# Side-chain replacements in a nanobody against a response regulator receiver domain

The target is a response regulator receiver domain-containing protein from Sphingomonadales.

Target sequence: MQTFLILEDEPLIAMDLKMAFEDAGYAAVTTIDNSEAISCIEQSNIEGAILDVSLGGGETCRKTADCLSERKIPFILHTGDLDRVGESLRAIDAPVIAKPRPADDVIAALLTLLGSTKPPVETH

Starting nanobody, numbered sequentially along the chain: QVQLVESGGGSVQAGGSLRLSCAASGQTFSIVTMGWFRQAPGKEREGVAALNRVIDKTYYADSVKGRFTVSLDNAKNTVYLQMNSLKPEDTALYYCAALVPNLLPDGRIDFDDYWGQGTQVTVSA

The predicted pose of the binder on its target:
Amino acid sequence: MQTFLILEDEPLIAMDLKMAFEDAGYAAVTTIDNSEAISCIEQSNIEGAILDVSLGGGETCRKTADCLSERKIPFILHTGDLDRVGESLRAIDAPVIAKPRPADDVIAALLTLLGSTKPPVETH
Amino acid sequence: QVQLVESGGGSVQAGGSLRLSCAASGQTFSIVTMGWFRQAPGKEREGVAALNRVIDKTYYADSVKGRFTVSLDNAKNTVYLQMNSLKPEDTALYYCAALVPNLLPDGRIDFDDYWGQGTQVTVSA
């Protein structure tokens, strides 16, 4: 079973994303800070991730993004204000989806990104 | 670019059935969701049914659940709406829509909507 990481400190948003993954037949782990997310990456086979750029306490997702990039795990940034976090966004080279966006659309974009790193298979 | 062409609209008495079709052409591999919206005279456009082909999930408005079924033929890039037990309040112009994520040069993903011209469904009492 493919497992995905969610880094999101807003609980309703995290729940929506987790439910979207589970409804689609995947496992998902929700985390609220960089330390928790990095532990999850180290302890699990994470196939991809959705990261909020701005976390509690003025922290950004940069440490988690760096960890994912080192391991070549694809991820998407999911952020509420592109203009306000523009400097943080430039430092993290990954696709960005602005909030709000239905959770199903967000996970579909991530899954499409995963498919683009492998050739499509004839199963549709 | 994606083009959408609806067909199958018409007039039917209450309790009847119709099947709408929407054929997609162009860059159809990019489509993540195909679906149906409707607009009755004097009302706002509303979502009716949709299918997300990436996660294999269907969506229905409460007013049509159990009566309408959305399905997709991937080989023909065609989405269908089977409408059963039709009511006069289902009378509307029905639009096919497609949702396409577009990765921009600056790294943002915008979701583009493509729309058909619409096909009229009229349900008489």

The structures and binding effects described here, however plausible, are computed rather than measured.

## P101L and D106S

Together, P101L and D106S in the nanobody's CDR3 are expected to enhance affinity, and this design becomes the current lead. Proline has no lasting target contact, whereas leucine rests against A109 on a target helix. Binder position 106 stays free of the target. The new nonpolar contact is the likelier cause, although neither replacement is tested alone.

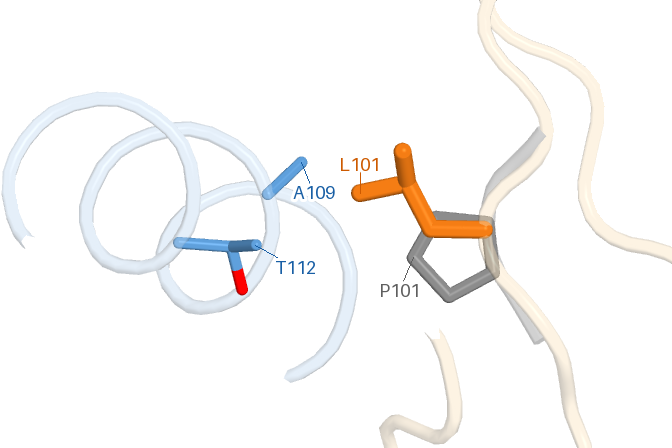
P101L beside target A109 and T112, with the old side chain gray, the new one orange and target residues blue. In every panel, a dashed line is a polar contact in that particular model; the description keeps to bonds found in a majority of the models.

## I55H

With I55H in CDR2, the nanobody is predicted to bind far more weakly than the current lead. Isoleucine nestles against target helix residues A24, D104 and I107, while the histidine design has no reliable placement. A flat, polar ring probably suits this largely aliphatic patch poorly.

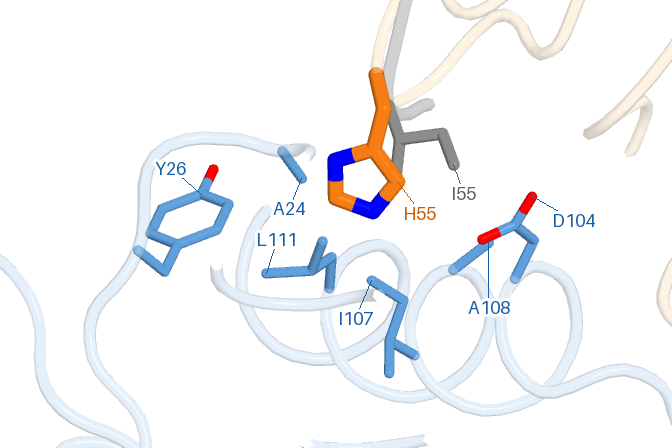
I55H overlaid on the lead's pose, near target A24, D104 and I107.

## V54I and F111V

When V54I is paired with F111V, the modelled interface deteriorates sharply. In the lead, binder V54 meets target A108 and L111, and binder F111 lies against target I97, R101 and D105. The new design cannot be docked with confidence, and either replacement could be responsible.

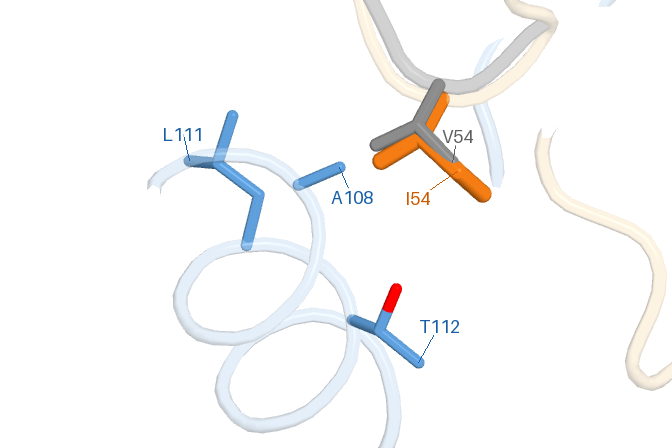
V54I with target A108, L111 and T112.

## P105S and F111L

Combining P105S and F111L leaves predicted binding about the same, so the lead stands. Binder position 105 has no persistent contact either way. Leucine keeps phenylalanine's contacts with target R101 and D105 but loses I97. New packing may compensate: binder L101 reaches target T112, and binder I109 reaches target I76 and V96.

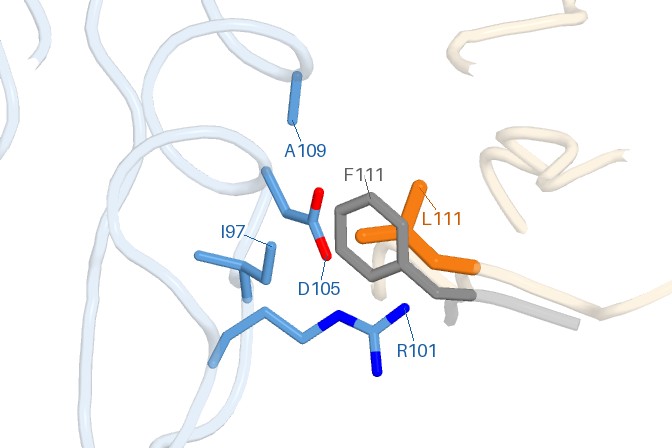
F111L among target I97, R101, D105 and A109.

## L101V and I109A

The replacements L101V and I109A are expected to reduce affinity. Valine only grazes target A109. Alanine retains the backbone hydrogen bond to target V96, on a strand, but gives up isoleucine's packing against P95 and I97. Both shorter side chains probably bury less surface, and binder L103's new contacts with target T112 and L113 appear insufficient to compensate.

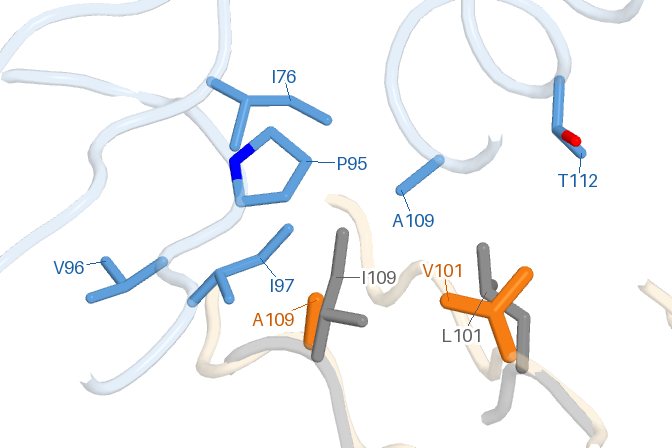
I109A and L101V with target P95, V96, I97 and A109.

## N52K

N52K in CDR2 is predicted to diminish binding greatly. Asparagine only brushes target D104, D105 and A108. Lysine leans on D104 and forms a salt bridge with D105, but binder Y59 loses its hydrogen bond to D104. An added ion pair may not repay the cost of desolvating its charges and disturbing an existing bond.

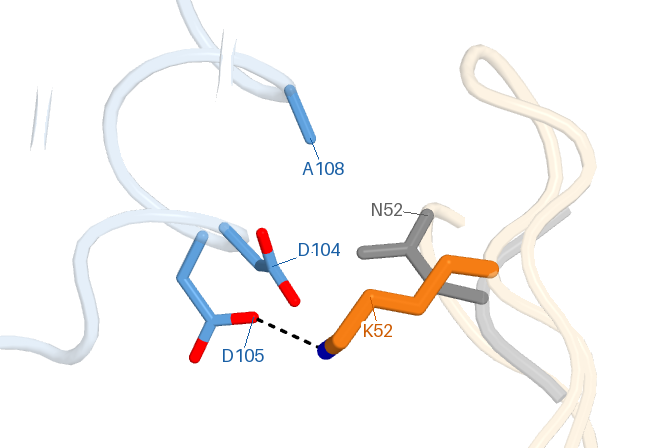
N52K beside target D104, D105 and A108.

## I55L and L101R

A design carrying I55L and L101R is predicted to bind much more weakly. No dependable complex emerges. Leucine changes the branching next to target A24 and I107, and arginine brings charge to a nonpolar contact with target A109, but their effects cannot be separated.

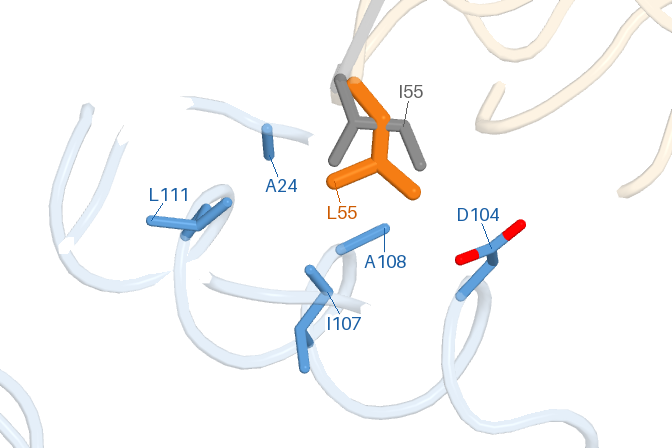
I55L superimposed on the lead's pose, near target A24, D104 and I107.

## V54I

On its own, V54I leaves the modelled interface about as favorable as before and is not adopted. Isoleucine touches target A108 and L111 just as valine does, while binder R108 gains contact with target L82. This tolerance casts suspicion on F111V in the earlier pair.

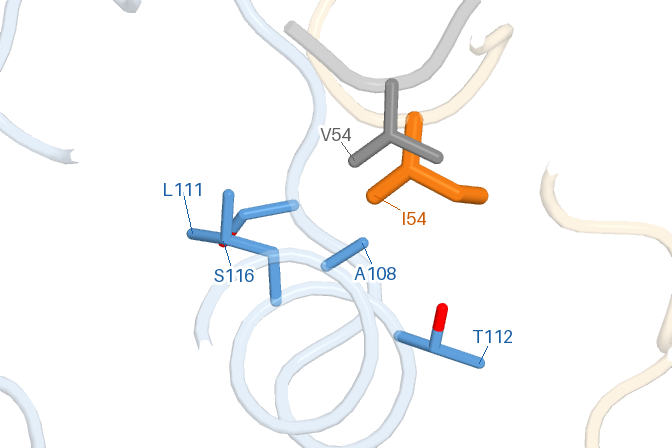
V54I facing target A108, L111, T112 and S116.

## D56G and L104R

D56G in CDR2 and L104R in CDR3 are predicted to boost binding, and both pass into the current lead. Neither position holds a steady target contact before or after, but binder I55 now also reaches target A108. Glycine may let its neighbor settle, or the more positive net charge may suit the acidic target; neither explanation is tested separately.

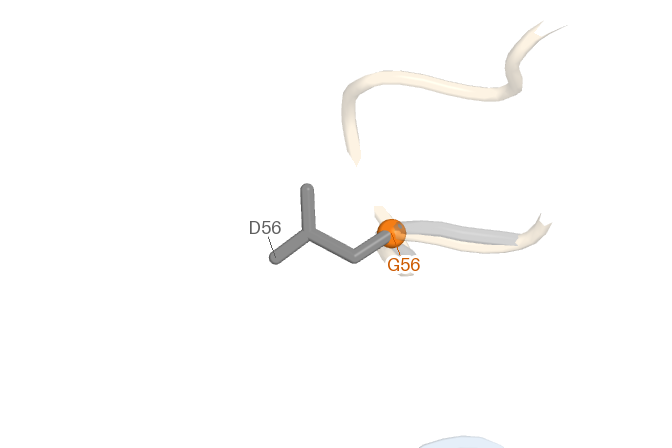
D56G, with no target residue close enough to be drawn.

## I55T

I55T is expected to reduce affinity substantially. Threonine keeps contact with target A24 and I107 but loses D104 and A108, and the nanobody shifts on the target. Although branched like isoleucine, it is probably too small and polar to fill the site.

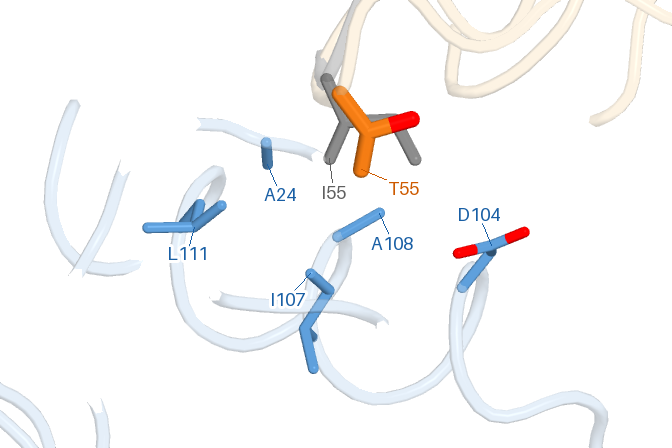
I55T among target A24, D104, I107 and A108.

## V54L and L101M

With V54L and L101M, the modelled interface deteriorates severely. The lead's valine meets target A108 and L111, and its leucine meets target A109, whereas the new design has no trustworthy binding mode. Both replacements remain hydrophobic, which suggests that shape matters at one or both sites.

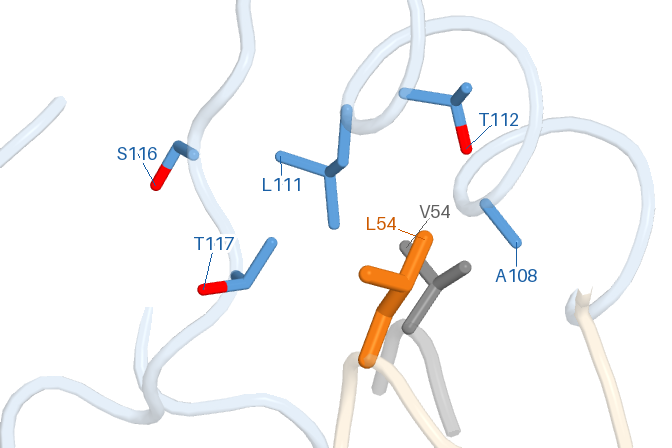
V54L near target A108, L111 and T112.

## L99I and I109L

The pair L99I and I109L is predicted to diminish binding. Binder position 99 loses its faint contact with target R101 and D105. Leucine at binder position 109 preserves both the packing against target P95 and I97 and the backbone bond to V96. These small contact changes do not clearly explain the loss.

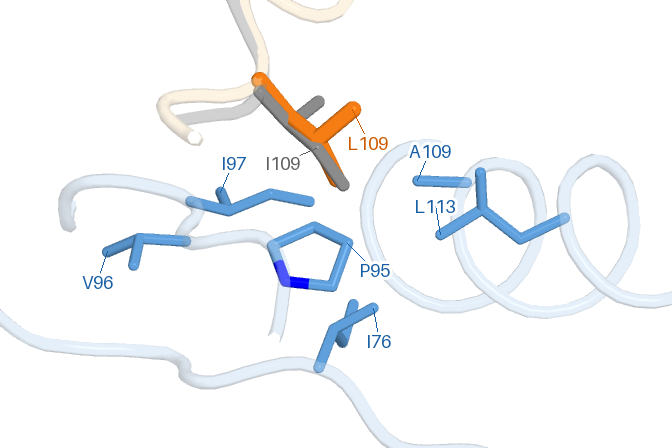
I109L alongside target I76, P95, V96 and I97.

## F29S and L101K

Introducing F29S in CDR1 with L101K is expected to reduce affinity drastically. The design finds no convincing position on the target. Binder F29 has no regular target contact, so a charged lysine beside target A109 is the more obvious suspect, although F29S could alter the loop's fold.

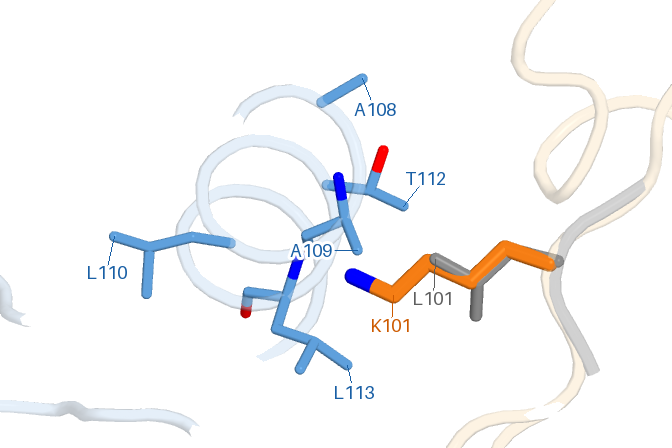
L101K overlaid on the lead's pose, near target A109, T112 and L113.

## F111V

With F111V alone, the nanobody is predicted to bind far more weakly. Phenylalanine spans target I97, R101 and D105; with valine, the bound arrangement becomes uncertain. Since leucine is tolerated alongside P105S, this site seems to need hydrophobic reach more than aromaticity.

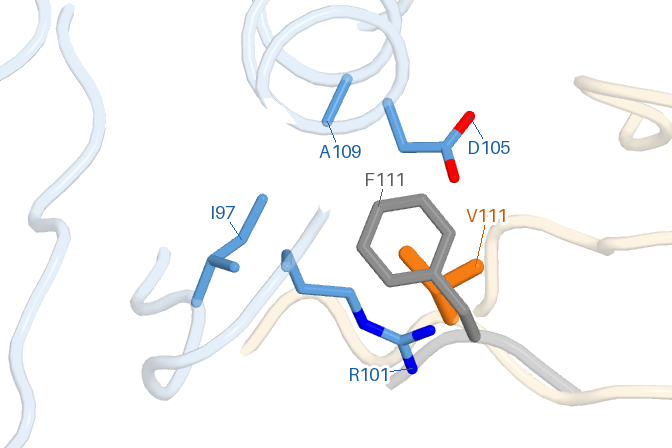
F111V with target I97, R101, D105 and A109.

## R108W

R108W in CDR3 makes little difference to predicted affinity, and the lead keeps arginine. That side chain rests on target L82, while tryptophan also covers T79, L89, V96 and A98. The contacts do not explain why the broader footprint brings no benefit.

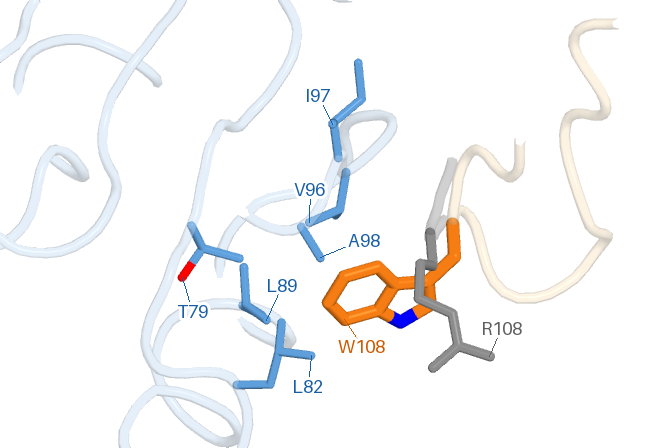
R108W among target T79, L82, L89, V96 and A98.

## D112Y

With D112Y in CDR3, the modelled interface improves, and this design becomes the current lead. Neither side chain engages the target consistently, but binder I109 adds packing against target V96. The benefit may be indirect, arising from loop shape or the removal of a negative charge.

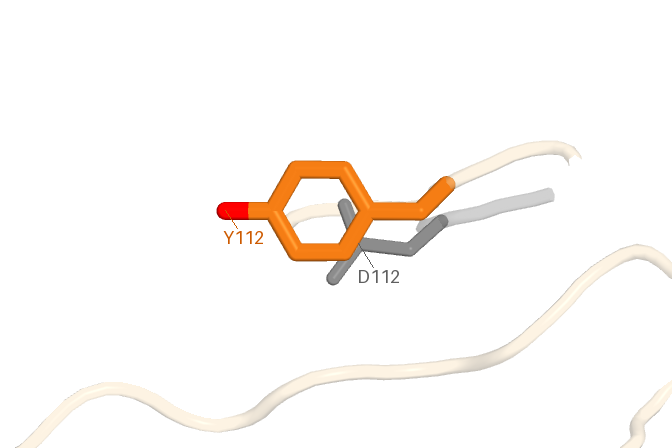
D112Y, with no target residue near enough to be shown.

## I55G

I55G is predicted to diminish binding steeply. Glycine removes the side chain that meets target A24, D104, I107 and A108, and no well-defined complex remains. Lost hydrophobic burial and a looser CDR2 could both contribute.

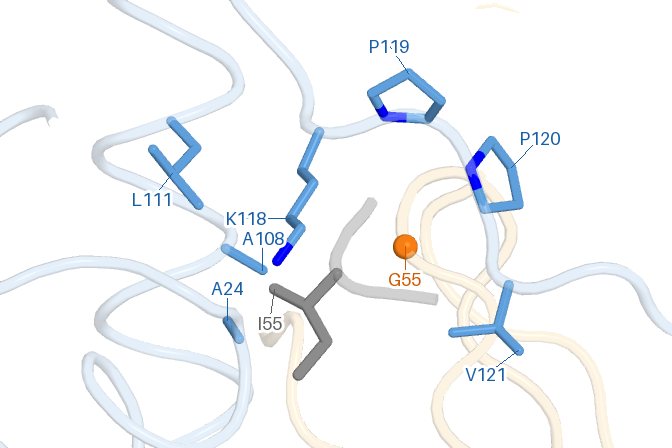
I55G laid onto the lead's pose, near target A24, A108 and L111.

## G56D and L101K

Together, G56D and L101K are expected to reduce affinity greatly. In the lead, glycine skims target V121 and leucine contacts target A109; the new design cannot be placed reliably. Earlier leads accommodate aspartate at binder position 56, while both designs with K101 fare badly, so lysine is the probable cause.

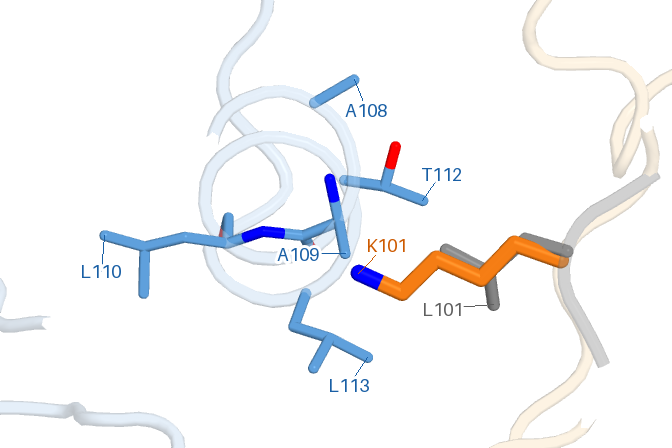
L101K superimposed on the lead's pose, beside target A108, A109 and T112.

## The final design and what the target wants

The best design overall carries D56G, P101L, L104R, D106S and D112Y, and is predicted to bind far more tightly than the starting nanobody, through a confidently modelled interface.

Final sequence: QVQLVESGGGSVQAGGSLRLSCAASGQTFSIVTMGWFRQAPGKEREGVAALNRVIGKTYYADSVKGRFTVSLDNAKNTVYLQMNSLKPEDTALYYCAALVLNLRPSGRIDFYDYWGQGTQVTVSA

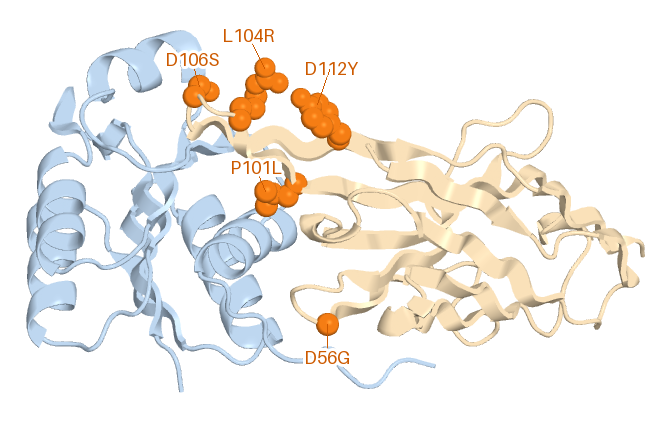
The final complex, with the target pale blue, the binder pale orange and side chains that differ from the start as orange spheres.

The predictions favor closely fitted aliphatic side chains against the target's helices: valine or isoleucine at binder position 54 for target A108 and L111, isoleucine at 55 for the patch around target A24 and I107, and leucine at 101 for target A109. Nearby, binder K57 and Y59 hold target D104 through a salt bridge and a hydrogen bond.

Along the target's strand, they favor backbone hydrogen bonds from binder G107 and I109 to target V96. Isoleucine is preferred at 109, covering target P95 to I97, and binder position 111 calls for phenylalanine or perhaps leucine. Binder L103 and R108 add packing against target P95 and L82, respectively.

The predictions disfavor small or polar residues at binder position 55, lysine at 52 and valine at 111. Paired replacements also warn, less conclusively, against charge at 101, leucine at 54 and shortening at 109. Extra contacts alone do not assure a predicted gain, whereas loop replacements outside the contact surface can bring one. Every improved design loses an aspartate, which hints that this acidic target prefers a less negative partner.